# Reading a minibinder's interface with a DM2 domain protein

The target is a DM2 domain-containing protein from Pseudomonadota.

Target sequence: MATKTTEKKAAAPKSAPKKETATKAASGTKPNALQQPLKPSPELAAIVGDNPLPRGEVVSKVWEHIKKHNLQNPENKREILADDKLKKIFGKDKCSMFEMNKHLAAHLKS

Starting minibinder: SRRQIREARRDFDRFLELMDALAERIPEGVDEDFQDRAWDLFEAFMEFYHLLKRYGVSRREFRRFMRRFRRELGRLEREFRRKYLQ

Backbone model:
Amino acid sequence: MATKTTEKKAAAPKSAPKKETATKAASGTKPNALQQPLKPSPELAAIVGDNPLPRGEVVSKVWEHIKKHNLQNPENKREILADDKLKKIFGKDKCSMFEMNKHLAAHLKS
Amino acid sequence: SRRQIREARRDFDRFLELMDALAERIPEGVDEDFQDRAWDLFEAFMEFYHLLKRYGVSRREFRRFMRRFRRELGRLEREFRRKYLQ
């Protein structure tokens, strides 16, 4: 029974024998926002386009932008040095890639 | 294939949950080694995902990568819970 995962054992990292890893959200039980296309903010759309995208695709596209423009700090690969487009998303000149992913989520609306 | 892409994305969503939790804990202190390993996994997935989407991969290559990805992700998740989510 894969239903009661959204609260505790639902936190993805906690369920020993959790089908959550297979994610196949049973019908109607799991409103997994990460799987649904979400509309990018205007700032994010400058990088990923206006079409709704799932969060994982947004992260992938932003990562491609980062690599294309060489935005990783050469002294700390976990740090992203924002260009003009990313500054509008981060609200600052740099952030860790872990922090970046939270900013990207904040710029996606259903 | 589109099925492989959907499967890979589901597992990446699970990893994003770990990355969100990690980001909340970094100000309180998280090992640099843990952060480096999580970052390495992120880079490996992004590189593999790019190949999968652009060129496709064999079923054996897909299963080999995803098995390794899930194993390492599980290891990171258990270590994170043990060290930071008591």

Every structure and binding effect described here is computed, and none is measured.

## 1. What do F12R and F42V do together?

Binder Phe12, in helix 1, rests against target Gly56 and Val59, while Phe42, in helix 2, meets target Val59, Trp63 and Met97. With both replaced, predicted affinity falls, and the starting design remains the running best.

Arg12 finds a salt bridge to target Glu57 and a hydrogen bond to Ser60, but Val42 only grazes Met97. The polar gains probably cannot repay the lost hydrophobic packing.

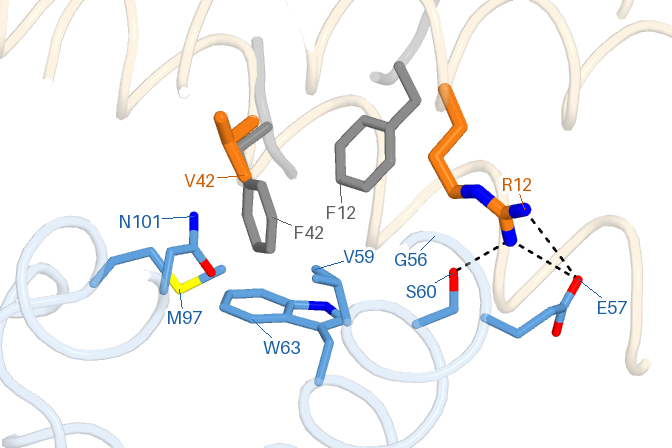
F12R and F42V, with old side chains gray, new ones orange, and target residues including Glu57, Val59, Trp63 and Met97 blue. Only one of the repeated predictions is pictured each time, with dashes for its possible hydrogen bonds; the text goes by what most predictions agree on, which may be fewer bonds.

## 2. How does the binder respond to R9P and D11A?

In helix 1, binder Arg9 forms a salt bridge with target Glu57, and Asp11 has no lasting target partner. The pair is predicted to be tolerated, with no gain to carry forward.

Neither new residue holds a contact, suggesting that this salt bridge contributes little.

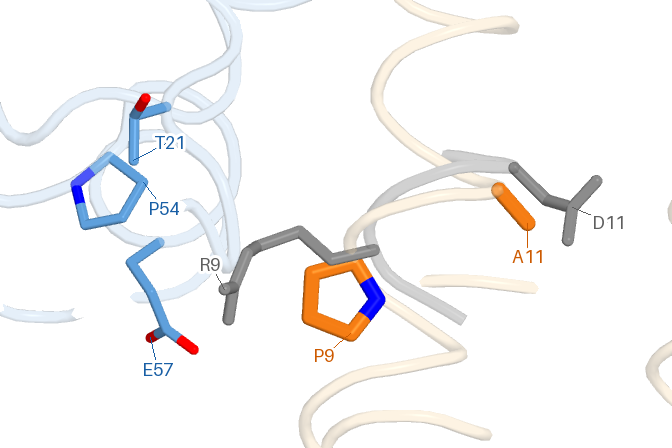
R9P and D11A, shown with target Thr21, Pro54 and Glu57.

## 3. What does a ring bring in A23F?

Binder Ala23, in helix 1, touches target Phe98. Phenylalanine here leaves predicted affinity about level, so alanine stays.

The ring reaches target Glu99 and Lys102 as well, but binder Ile26 loses Phe98. Gains and losses may roughly cancel.

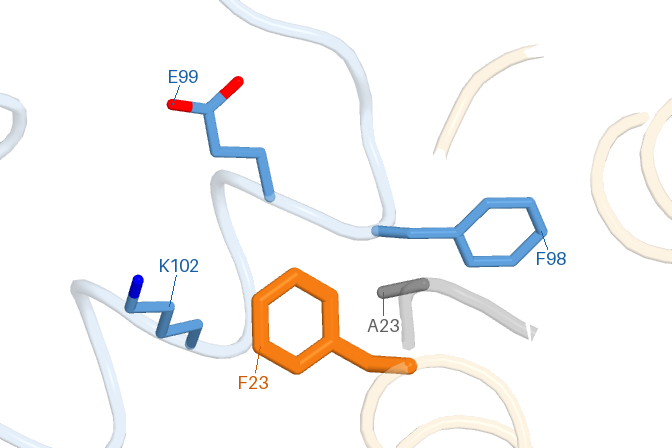
A23F beside target Phe98, Glu99 and Lys102.

## 4. What follows from F12S with A23R?

This mutant puts polar side chains where binder Phe12 meets target Gly56 and Val59 and where binder Ala23 meets target Phe98. It underperforms badly in silico.

The model cannot place the binder reliably, leaving no new contacts to interpret. Losing the Phe12 ring is a plausible cause, but the two mutations cannot be separated.

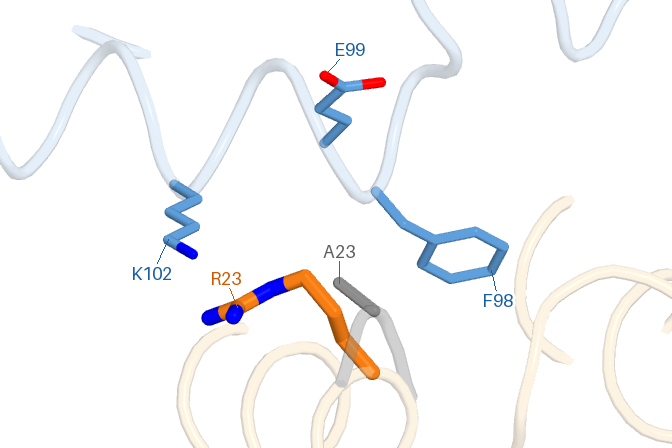
A23R with target Phe98, Glu99 and Lys102.

## 5. What happens when M19S shortens a side chain?

Binder Met19, in helix 1, lies against target Met97 and Phe98. Serine is predicted to strengthen binding greatly, and this mutant becomes the running best.

Ser19 hydrogen-bonds to target Asn101. Binder Leu16 now reaches Asn101 too, and binder Asp20 and Glu24 meet target Lys102. The likely reading is that a small polar residue lets helix 1 settle where methionine's bulk holds it away.

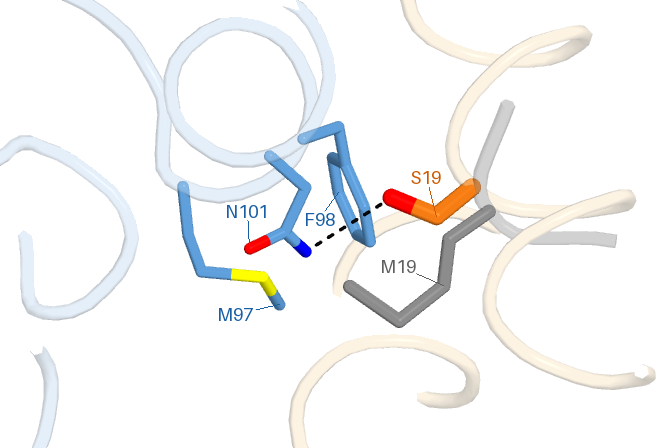
M19S among target Met97, Phe98 and Asn101.

## 6. What does F42V do alone?

In the running best, binder Phe42 still spans target Val59, Trp63 and Met97. With valine, predicted affinity falls steeply.

Val42 keeps only Met97, and the contacts just gained by binder Leu16, Asp20 and Glu24 disappear. Valine seems too short to cover this hydrophobic patch, and new contacts elsewhere do not compensate.

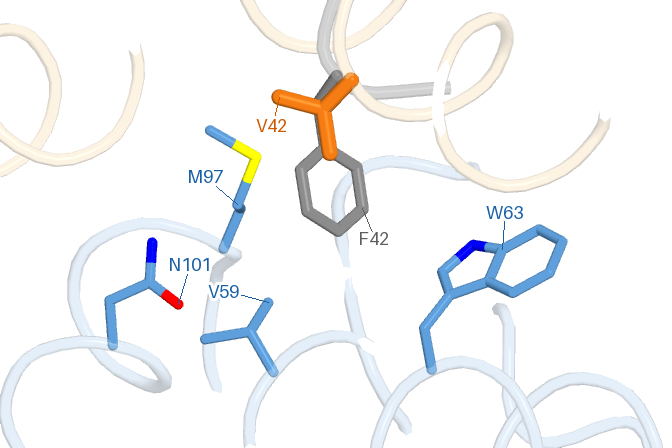
F42V facing target Val59, Trp63, Met97 and Asn101.

## 7. How does R9M compare?

Binder Arg9 now only brushes target Gln35, Pro54 and Glu57. Methionine makes little difference to predicted binding and is not kept.

Met9 settles against target Gly56, apparently too modest a contact to matter.

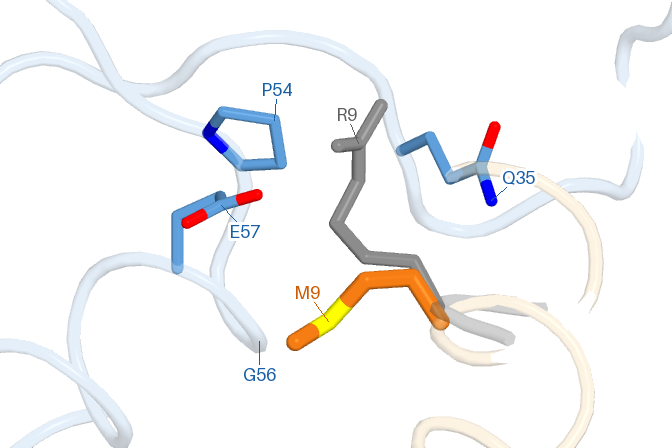
R9M near target Gln35, Pro54, Gly56 and Glu57.

## 8. What comes of pairing F12Y with D20T?

Binder Phe12 covers target Gly56 and Val59. Farther along helix 1, Asp20 forms a salt bridge with target Arg55 and touches Lys102. The combination is predicted to be severely damaging.

Tyr12 keeps the same partners, Thr20 trades the salt bridge for a hydrogen bond, and helix 1 loses its hold on Lys102. The missing charge could be responsible, as could a tyrosine hydroxyl in a nonpolar spot.

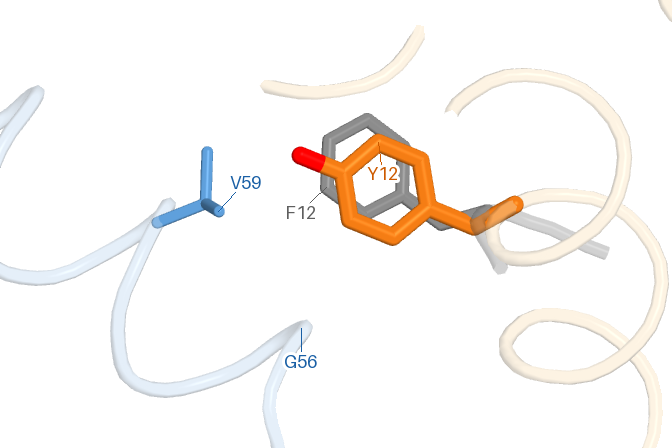
F12Y against target Gly56 and Val59.

## 9. How do the larger side chains of L16Y and D20W fare?

Binder Leu16, in helix 1, sits among target Arg55, Val59 and Asn101, and binder Asp20 engages target Arg55 and Lys102. Together the mutations are predicted to weaken binding sharply.

Tyr16 retains its neighbors, but Trp20 leaves both partners for target Ala105, and binder Glu24 loses its salt bridge to Lys102. Broken charge pairs are a likely cost, perhaps compounded by crowding.

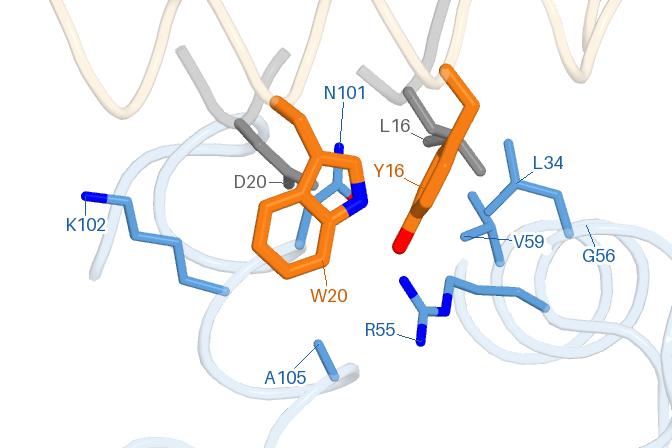
L16Y and D20W with target residues including Arg55, Val59, Asn101, Lys102 and Ala105.

## 10. What does L22M change?

Binder Leu22, in helix 1, leans on target Phe98. The methionine mutant underperforms the running best in silico.

Met22 touches the same ring, so the contacts do not explain the drop. A more flexible side chain may cost more to hold still.

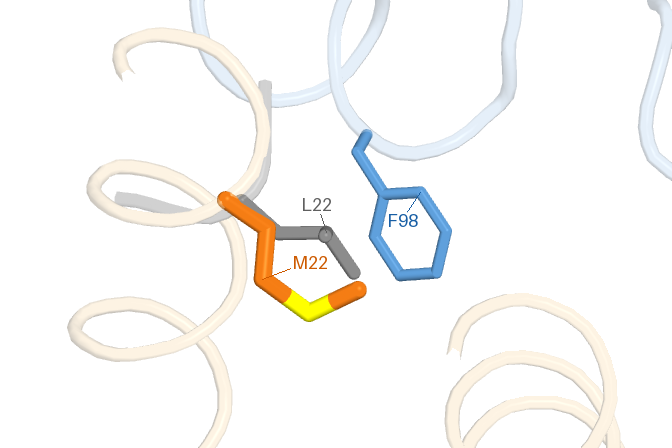
L22M next to target Phe98.

## 11. Where does R9L leave the design?

Leucine replaces binder Arg9, with its faint contacts to target Gln35, Pro54 and Glu57. Predicted affinity rises, and R9L joins M19S in the running best.

Leu9 nestles against target Pro54 and Gly56. Since neither methionine nor the proline-bearing mutant gives a gain, leucine's branched shape probably matters more than removal of the charge.

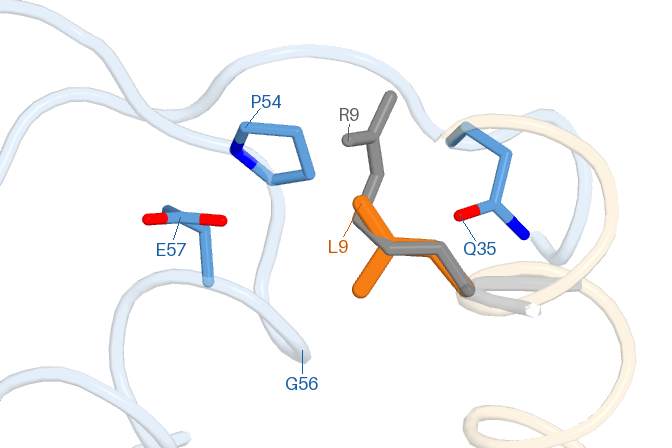
R9L alongside target Gln35, Pro54, Gly56 and Glu57.

## 12. What is the effect of L16A with Y49N?

Binder Leu16 contacts target Arg55, Val59 and Asn101. Binder Tyr49, in helix 2, lies against target Glu57 and Ser60 and hydrogen-bonds to the former. Shrinking both brings a large fall in predicted affinity.

Ala16 scarcely reaches Arg55, and Asn49 only skims Ser60. Both seem too short for their sites, though their shares of the loss are unknown.

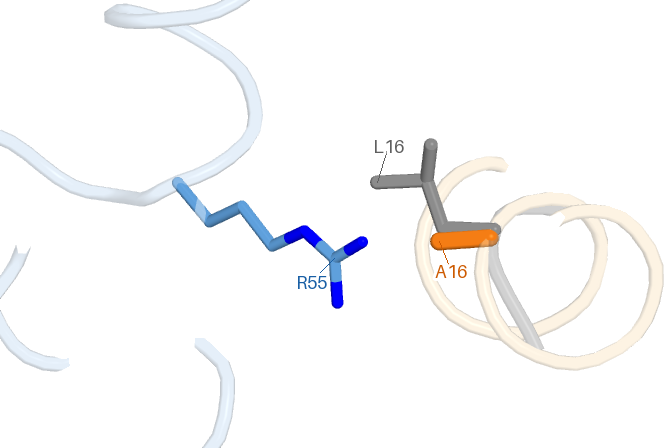
L16A near target Arg55, with the old binder laid onto the new pose.

## 13. What do D13E and L22I add up to?

Binder Asp13, in helix 1, hydrogen-bonds to target Gln35, and binder Leu22 touches target Phe98. The mutant performs about as well as the running best in silico, and neither mutation is adopted here.

Glu13 forms a salt bridge with target Arg55, while Ile22 keeps Phe98. One polar contact may simply stand in for another.

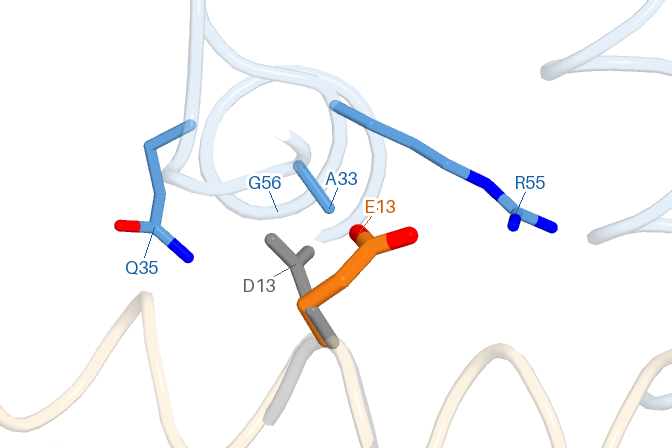
D13E with target Ala33, Gln35, Arg55 and Gly56.

## 14. How does A23W play out?

Binder Ala23 now touches target Phe98, Glu99 and Lys102. Tryptophan is predicted to weaken binding.

Trp23 keeps Glu99 and Lys102 but gives up Phe98, and binder Glu24 no longer lies against Lys102. Phenylalanine is tolerated in the starting design, so either tryptophan is too large or M19S may leave less room.

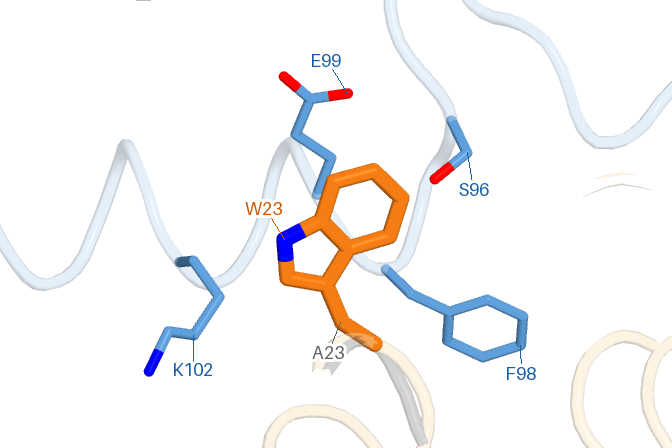
A23W with target Ser96, Phe98, Glu99 and Lys102, the old binder overlaid on the new pose.

## 15. What if E32F exchanges a charge for a ring?

Binder Glu32, in helix 2, makes a salt bridge with target Arg78. The exchange is predicted to be damaging.

Phe32 still touches Arg78, but a ring appears to be a poorer partner here than an opposite charge.

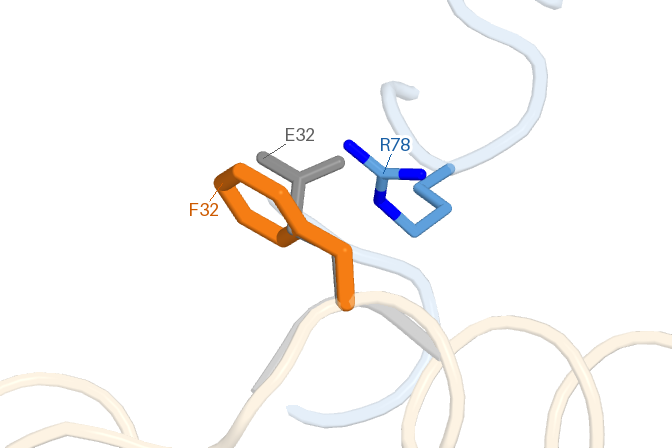
E32F beside target Arg78, with the old binder superimposed on the new pose.

## 16. What difference does D13H make?

Histidine takes the place of binder Asp13, the hydrogen-bond partner of target Gln35. Predicted affinity hardly moves, and the running best stands.

His13 touches target Gln35 and Arg55 and hydrogen-bonds to the backbone of Gly56. These contacts may be worth no more than the one they replace.

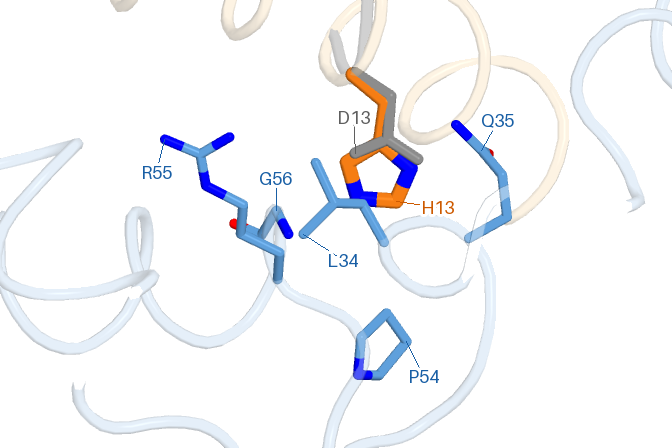
D13H with target residues including Gln35, Arg55 and Gly56, the old binder laid onto the new pose.

## 17. And what about D13L?

Leucine cannot reproduce binder Asp13's side-chain hydrogen bond to target Gln35. The mutation is predicted to be tolerated, but is not carried forward.

Leu13 makes only glancing contact with Gln35, and the pose shifts. With glutamate, histidine and leucine all accepted, this position seems to contribute little.

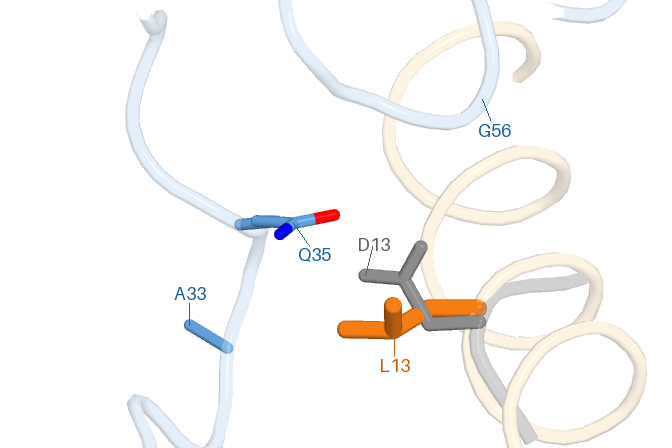
D13L near target Ala33, Gln35 and Gly56.

## 18. How does L22I behave alongside W39F?

Binder Leu22 meets target Phe98, while binder Trp39, in helix 2, sits among target Trp63, Lys77, Arg78 and Met97. The pair is predicted to be advantageous, and both mutations enter the running best.

Both new residues keep those partners. The binder's own Gln35 gains a hydrogen bond to target Arg78, and binder Glu43 gains a salt bridge to target Lys77. A smaller ring may let helix 2 approach this target loop. The neutral result for L22I with D13E points toward W39F, but neither mutation is tested alone.

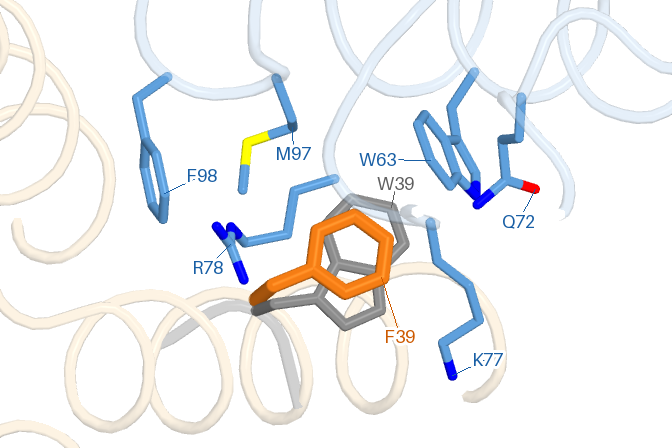
W39F among target residues including Trp63, Lys77, Arg78 and Met97.

## 19. What does a shorter acid do in E32D?

Binder Glu32 pairs with target Arg78. With aspartate, predicted affinity is essentially unchanged, so glutamate remains.

Asp32 preserves the salt bridge. Taken with E32F, this suggests that charge matters more than length here.

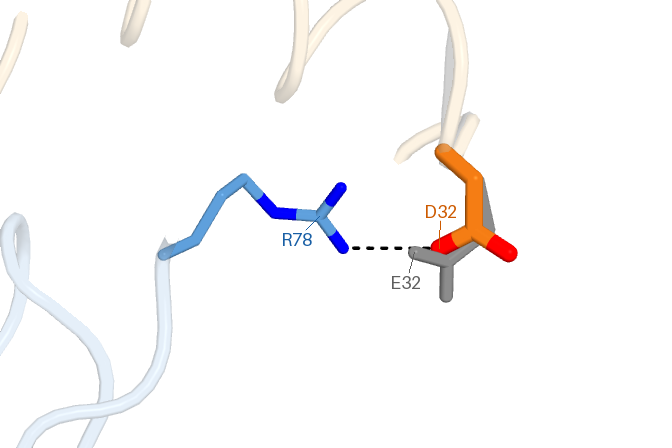
E32D opposite target Arg78.

## What does this target want from a binder?

The best design overall carries R9L, M19S, L22I and W39F. It far outperforms the start in silico, and its interface is modelled with confidence.

Final sequence: SRRQIREALRDFDRFLELSDAIAERIPEGVDEDFQDRAFDLFEAFMEFYHLLKRYGVSRREFRRFMRRFRRELGRLEREFRRKYLQ

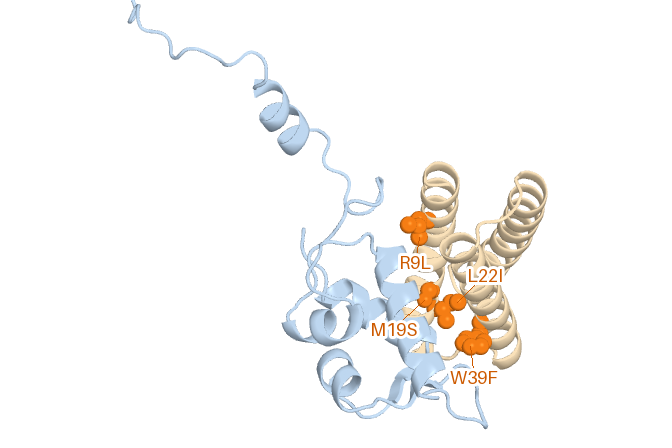
The final complex, with the target pale blue, the binder pale orange and side chains that differ from the start as orange spheres.

The predictions favor a hydrophobic center, with binder Phe12, Leu16, Phe39 and Phe42 covering target Val59, Trp63 and Met97. The evidence is clearest for Phe42, since the others change only in pairs. Nearby, they favor leucine at binder position 9 against target Pro54 and Gly56, leucine or isoleucine at 22 against target Phe98, and above all a small polar serine at 19 facing target Asn101.

Around that center, the favored designs place acids at binder positions 20 and 32, opposite target Arg55 and Arg78, and keep binder Tyr49 against target Glu57 and Ser60. Binder position 13 accepts varied chemistry.

On the binder, the predictions argue against valine at 42, methionine at 22, tryptophan at 23 and phenylalanine at 32. Less directly, they discourage replacing Phe12, Leu16, Asp20 or Tyr49. They tend to reward side chains sized to their sites, even when that means a smaller one.